Nanobody design against a Physalacriaceae EF-hand protein

The target is an EF-hand domain-containing protein from Physalacriaceae, possibly just one domain of it.

Target sequence: MPARLLDEEGDITPEFEAALRVMFAKYASPSSNTLSRAQIQQYFLDTNGVPSPDSEIDEIMEFMDIDEDTGNLTFGGFMQIYQLQTENDEAETWKDLEKHGYNRDLQQN

Starting nanobody, numbered sequentially rather than by an antibody scheme: QVQLVESGGGLVQPGGSLRLSCAASRSILGYIYMGWYRQAPGKERESVASHDIKGNTNYADSVKGRFTISRDNAKNTVYLQMNSLKPEDTAVYYCTTRALFDEESSWGQGTQVTVSS

The predicted pose of the binder on its target:
Amino acid sequence: MPARLLDEEGDITPEFEAALRVMFAKYASPSSNTLSRAQIQQYFLDTNGVPSPDSEIDEIMEFMDIDEDTGNLTFGGFMQIYQLQTENDEAETWKDLEKHGYNRDLQQN
Amino acid sequence: QVQLVESGGGLVQPGGSLRLSCAASRSILGYIYMGWYRQAPGKERESVASHDIKGNTNYADSVKGRFTISRDNAKNTVYLQMNSLKPEDTAVYYCTTRALFDEESSWGQGTQVTVSS
Repeated sequence: MPARLLDEEGDITPEFEAALRVMFAKYASPSSNTLSRAQIQQYFLDTNGVPSPDSEIDEIMEFMDIDEDTGNLTFGGFMQIYQLQTENDEAETWKDLEKHGYNRDLQQN
Repeated sequence: QVQLVESGGGLVQPGGSLRLSCAASRSILGYIYMGWYRQAPGKERESVASHDIKGNTNYADSVKGRFTISRDNAKNTVYLQMNSLKPEDTAVYYCTTRALFDEESSWGQGTQVTVSS
């Protein structure tokens, strides 16, 4: 049936990671491979149709993996957001994946 | 909605030990923060011990070296090992969690710890 997003230990599967890397790369600064606050907001605007509240971005910056040199979100931090979301509401994660062109087999059209 | 159920409280003599458990109704892998707070009569609720998603553990100065927070992800349970208990540790102990983007933490109903001779 649908591709598996998390393994039995709750870790992101290789297939899900590959999709997330493509999604991240669309927004990340090429030189740093990180997302600034503005780039995170653009990601959420494109993905959800609305920007996220500043308080949610603040939580990302507080709790997720951040590059110390730039203060920006790493790909590891981006995966952490999706691991947490998927544990709590996998259907929401599938909505995000579909918005970015992925089918239930985690393949792009 | 997540349910948190604390257990393991009771009456203990000074110098004794207790182990508190907090069983969650959902996977604890989905939370950015899990911790223990306590509230003594007439006092405000205070943080005792916490573990966050970054792997940091934090303890109130008054319990450092005596209390240890731990977790068992397979059982969706967080523990507080309390050693060398003192009368000032008497309080209702609450387990709490917070998920990413939640405005409010989830709380258990609490378990009473009483340290008295």

Every structure here is a prediction, and every effect on binding is computed from those structures rather than measured.

The first variant combines Y31Q in the nanobody's CDR1 with R98K in CDR3, and it scores above the starting design. Lysine keeps arginine's salt bridge to the target's E59, while glutamine, like tyrosine, only grazes the target. The binder's L100 loses its packing against E59. Neither substitution can be credited alone, and both carry forward in the best design so far, the incumbent.

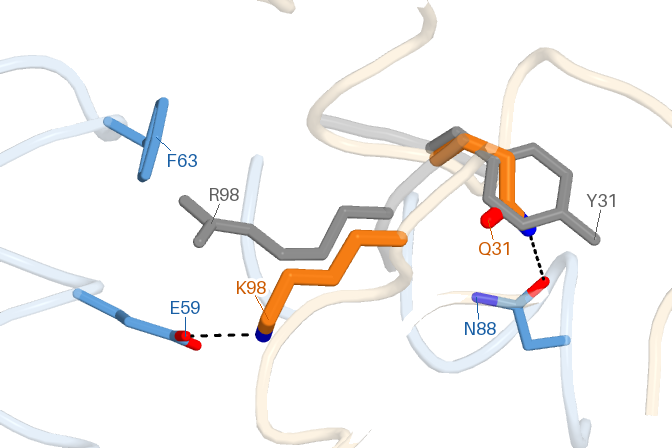
Y31Q and R98K near target residues E59, F63 and N88, with old side chains in gray, new ones in orange and the target's residues in blue. Throughout, dashed lines are the polar contacts of just the one model drawn; the text follows the consensus of the predictions, so the two can differ.

With I32M in CDR1, computed binding goes down. Isoleucine rests on the target's F63, and the longer methionine reaches E59 and M64 as well. The binder's Y33 gains contact with F63, but its I53 loses F63 and its L100 loses the target's L84. The extra reach may come at the expense of neighboring hydrophobic contacts.

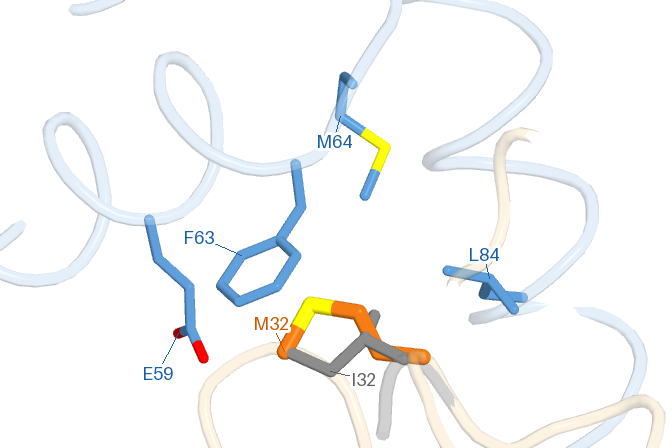
I32M with target residues E59, F63, M64 and L84.

F101K, in CDR3, is predicted to be very harmful. Phenylalanine lies against the target's E56 and I60, and its backbone hydrogen-bonds to E59. With lysine, the model cannot place the binder reliably. A positive charge might seem suited to those glutamates, but the site probably needs the ring's broad nonpolar surface.

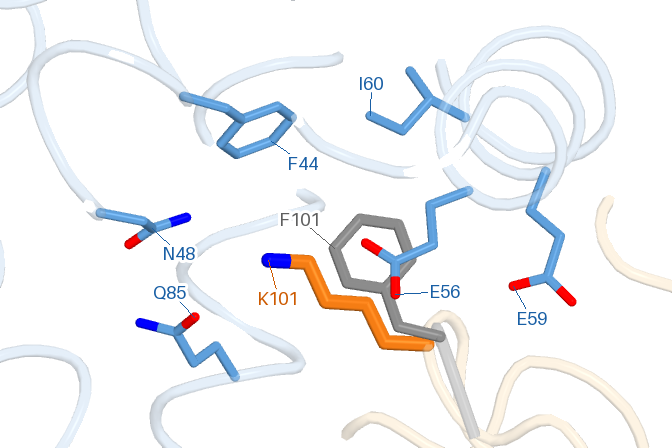
F101K laid onto the incumbent's pose, with target residues including F44, E56, E59 and I60.

The CDR1 variant G30R scores far below the incumbent. Glycine's backbone hydrogen-bonds to the target's N88. Arginine gives that up, bonding instead to the backbone of the target's G10 and lying along Q83, L84 and E87, while the binder's L29 comes off E87. The new contacts apparently cannot replace the close approach that glycine allows.

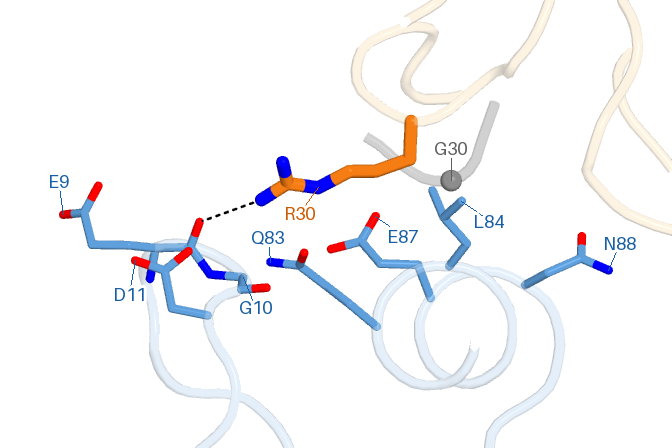
G30R with target residues including G10, Q83, L84, E87 and N88.

Q31F makes the nanobody more likely to bind, by the model, and is kept. Glutamine brushes the target's L84 and N88, phenylalanine only L84, and the binder's L100 regains its packing on E59. With so little direct contact, the benefit may be indirect.

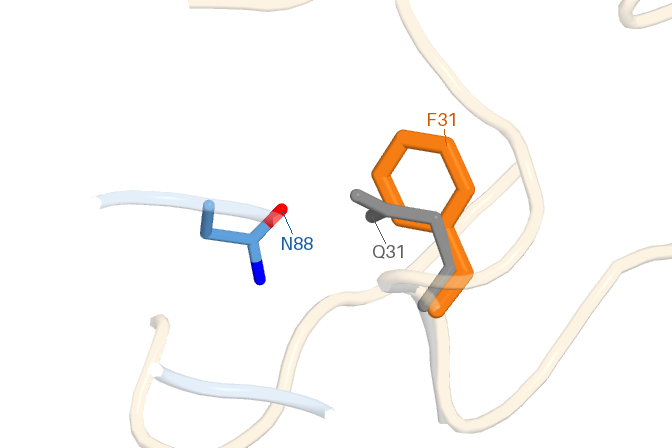
Q31F beside the target's N88.

Computed binding goes up with I28L in CDR1, which joins the incumbent. Neither isoleucine nor leucine touches the target consistently, but the binder's R26 now packs against the target's N88. A differently branched side chain may adjust the loop enough to bring that arginine into reach.

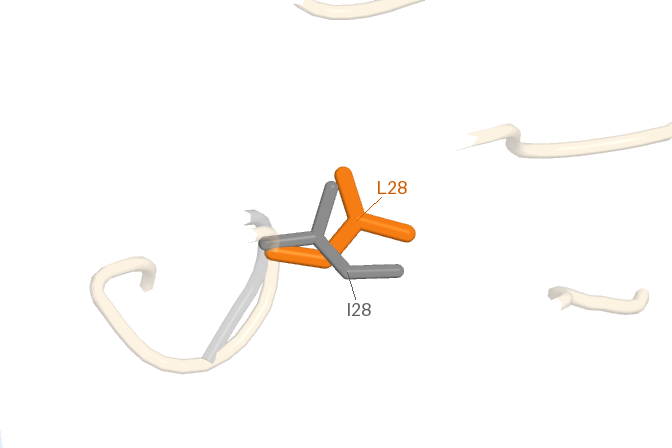
I28L, with no target residue close enough to draw.

R26T, also in CDR1, is predicted to be harmful. Arginine rests against the target's N88, whereas threonine has no lasting contact, probably because it is too short to span the gap.

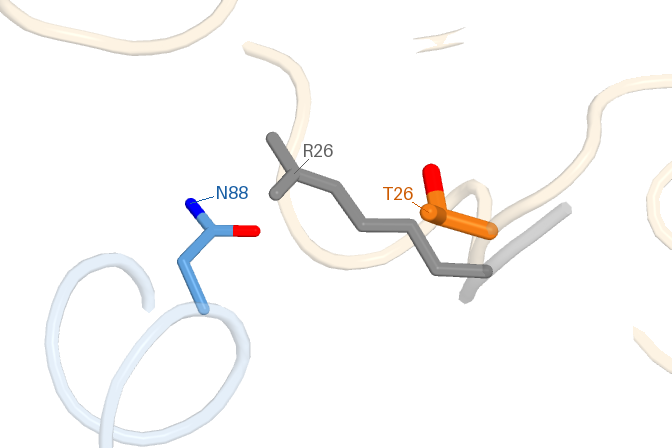
R26T and the target's N88.

With G30N, computed binding drops sharply. The backbone hydrogen bond to the target's N88 disappears, and asparagine only skims L84 and E87. The binder's R26, L29 and I53 also lose their packing on N88, E87 and M64, respectively. Even a modest side chain here seems to unseat the loop.

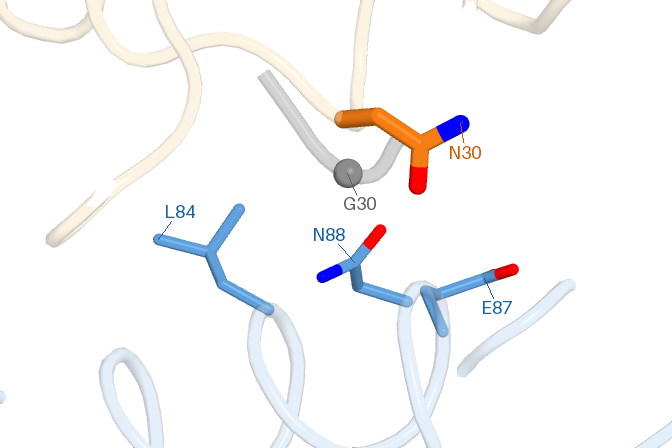
G30N with target residues L84, E87 and N88.

D52S, in CDR2, scores below the incumbent. Aspartate hardly touches the target's F63, while serine packs against it, and the binder's I32 gains contact with E59. However, the binder's R26 leaves the target's N88, a loss that may outweigh those gains.

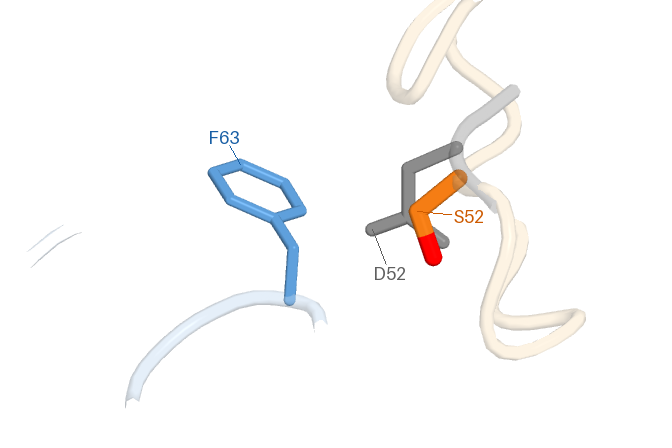
D52S beside the target's F63.

The model rates the F31I variant less likely to bind. Both side chains just graze the target's L84, and the binder's I53 loses its contact with M64. Hydrophobicity alone does not seem to be enough at position 31, though the contacts leave the preference for phenylalanine largely unexplained.

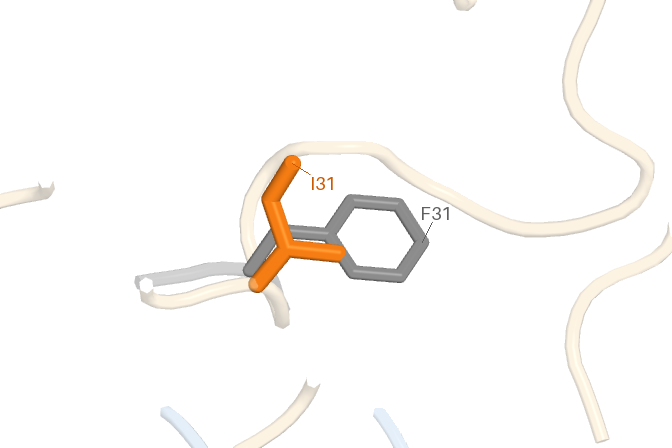
F31I, with no target residue near enough to show.

Computed binding falls with S27G in CDR1. Serine hydrogen-bonds to the target's E87, and glycine, lacking the hydroxyl, scarcely touches it. The binder's I53 also comes away from the target's M64. The missing hydrogen bond is a plausible cause, perhaps along with a floppier loop.

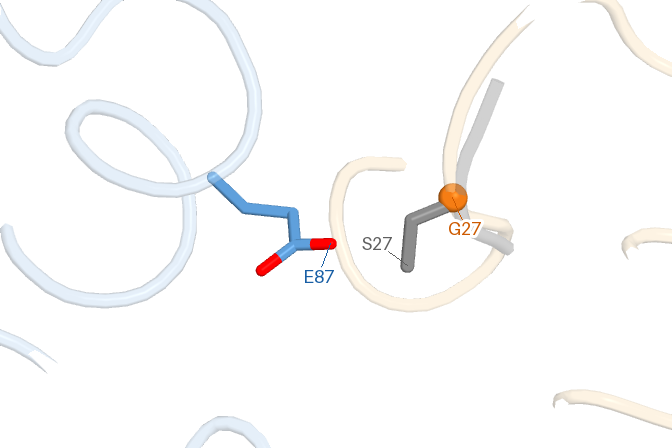
S27G and the target's E87.

Nearby, L29F is predicted to be harmful. Leucine and phenylalanine both pack against the target's E87, so the bulkier ring adds no new partner, and the contacts offer no clear reason for the decline.

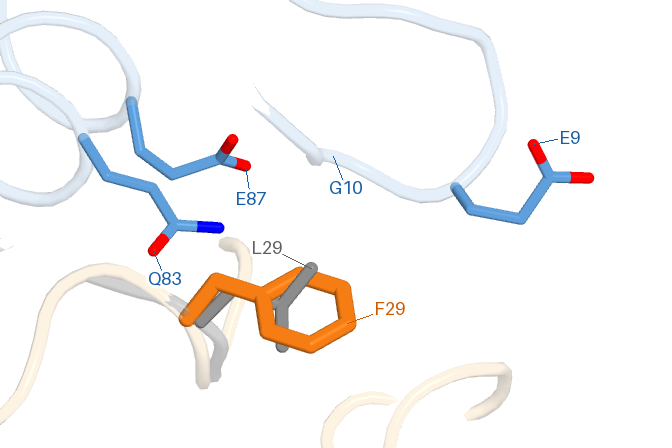
L29F with target residues E9, G10, Q83 and E87.

G30T leaves the nanobody much less likely to bind, by the model. Threonine packs on the target's E87 and N88, but glycine's backbone hydrogen bond to N88 is gone, as is the contact between the binder's R26 and N88. Again, side-chain packing appears to be a poor trade for that bond.

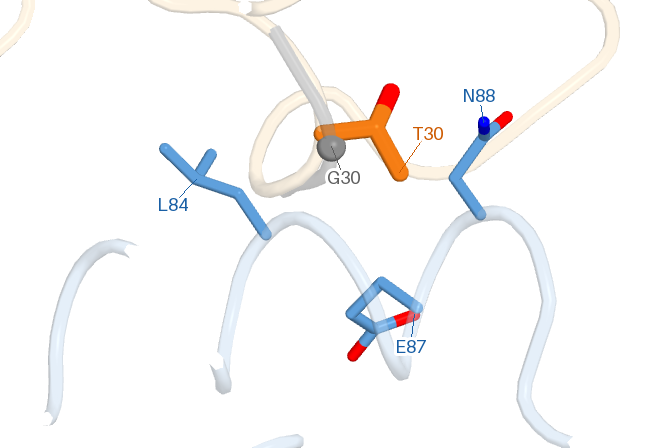
G30T with target residues L84, E87 and N88.

Y33I, in CDR1, scores above the incumbent and replaces it. Tyrosine has no stable contact with the target, while isoleucine packs against the target's F63. A compact hydrocarbon side chain suits that aromatic ring, which may explain the gain even though the binder's I53 loses contact with M64.

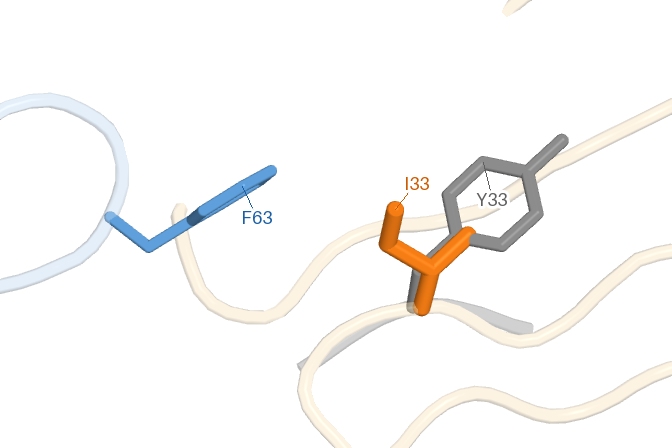
Y33I beside the target's F63.

Together, G30D and F101Y send computed binding far down. Tyrosine preserves phenylalanine's packing on the target's E56 and I60 and its backbone bond to E59. Aspartate loses the bond to N88 and puts a negative charge near the target's E87. The binder's L29 leaves E87, while its I32 picks up E59. These changes and the earlier glycine replacements cast suspicion on G30D, but neither substitution is tested alone.

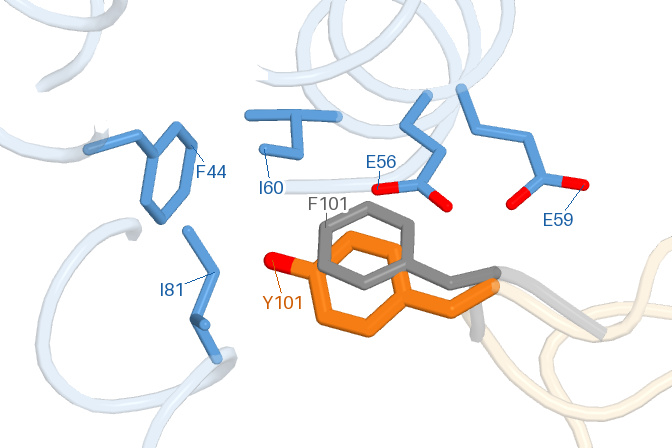
F101Y with target residues F44, E56, E59, I60 and I81.

I32Q scores well below the incumbent. Isoleucine by now packs against both F63 and L84 of the target, and with glutamine no dependable pose emerges. A polar amide is probably a poor match for this oily patch. Since methionine also fares worse, isoleucine's compact shape may matter as well as its hydrophobicity.

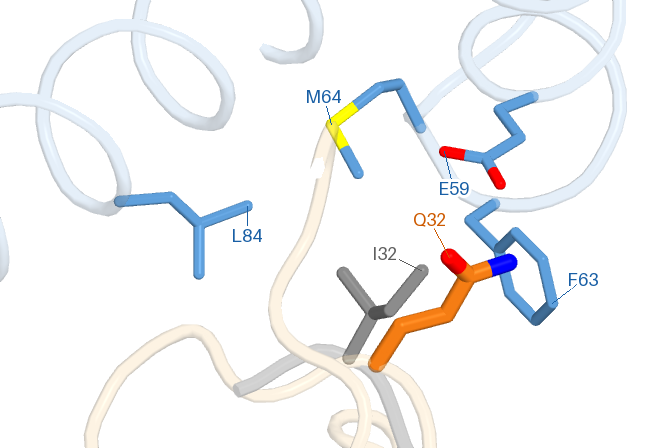
I32Q laid onto the incumbent's pose, with target residues E59, F63, M64 and L84.

The pair L29K and G30H is predicted to be strongly harmful. Lysine trades leucine's packing on the target's E87 for a hydrogen bond to the E9 backbone and a salt bridge with D11. Histidine packs on N88 without glycine's backbone bond, and the binder's I33 loses the target's F63. The two effects cannot be separated, but the result matches every other variant lacking G30.

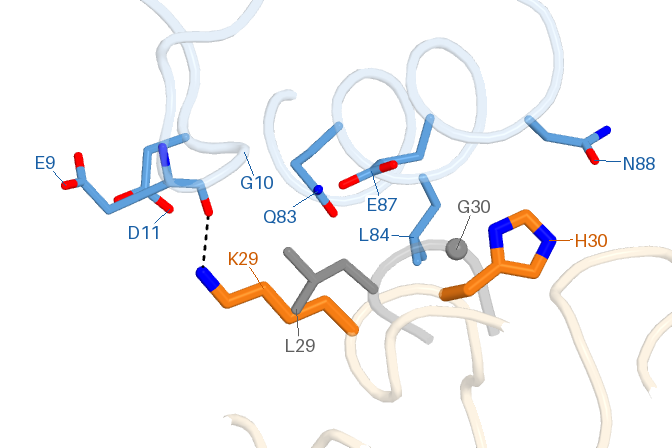
L29K and G30H with target residues including E9, D11, E87 and N88.

With D52L, the model finds binding less likely. Aspartate packs on the target's F63 in this incumbent, and so does leucine. The binder's K54 shifts its hydrogen bond from the backbone of the target's E62 to that of M64, where it also packs. As both serine and leucine do worse, aspartate may help organize CDR2, though the contacts do not establish this.

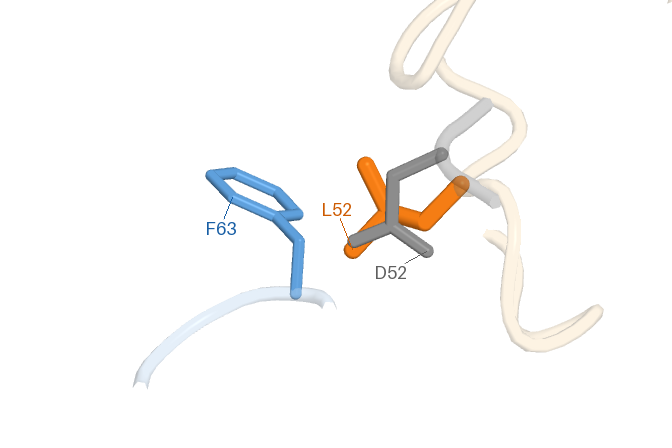
D52L beside the target's F63.

The best design overall carries I28L, Y31F, Y33I and R98K. It scores far above the starting nanobody, and its interface is predicted with confidence.

Final sequence: QVQLVESGGGLVQPGGSLRLSCAASRSLLGFIIMGWYRQAPGKERESVASHDIKGNTNYADSVKGRFTISRDNAKNTVYLQMNSLKPEDTAVYYCTTKALFDEESSWGQGTQVTVSS

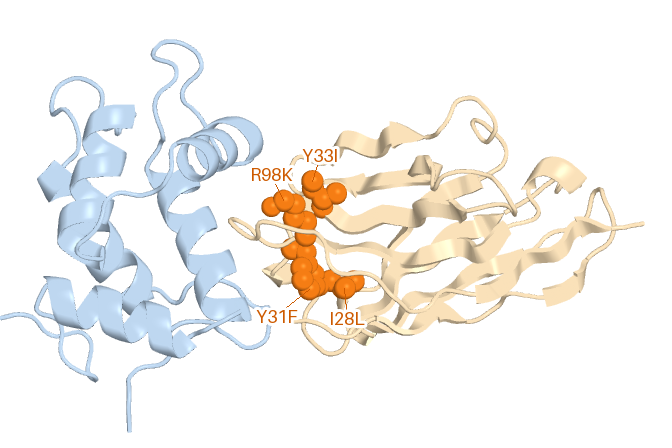
The final complex, with the target in pale blue, the binder in pale orange and the side chains that differ from the start as orange spheres.

For this target, the predictions favor hydrophobic packing around its F63 and L84. The binder's I32 and I53 touch both, I33 adds to the cover on F63, and L100 lies against L84, I81 and E59. Compact aliphatic side chains suit positions 32 and 33. In CDR2, aspartate is preferred at 52, while K54 rests on F63 and bonds to the backbone of the target's E62. In CDR3, the model favors phenylalanine at 101 against the target's E56 and I60, and position 98 keeps a positive charge paired with E59 throughout.

At the target's E87 and N88, the clearest preference is for glycine at binder position 30, with its backbone bond to N88. Around it, the predictions favor a long arginine at 26 to reach N88, serine at 27, and leucine at 29 against E87. They also favor L28 and F31, although these make little or no contact themselves.

The changes to avoid, by these predictions, are a side chain at 30, lysine at 101, a polar or longer residue at 32, and shorter residues at 26 and 27. New contacts are no guarantee of better computed binding, especially when they displace ones the nanobody already makes.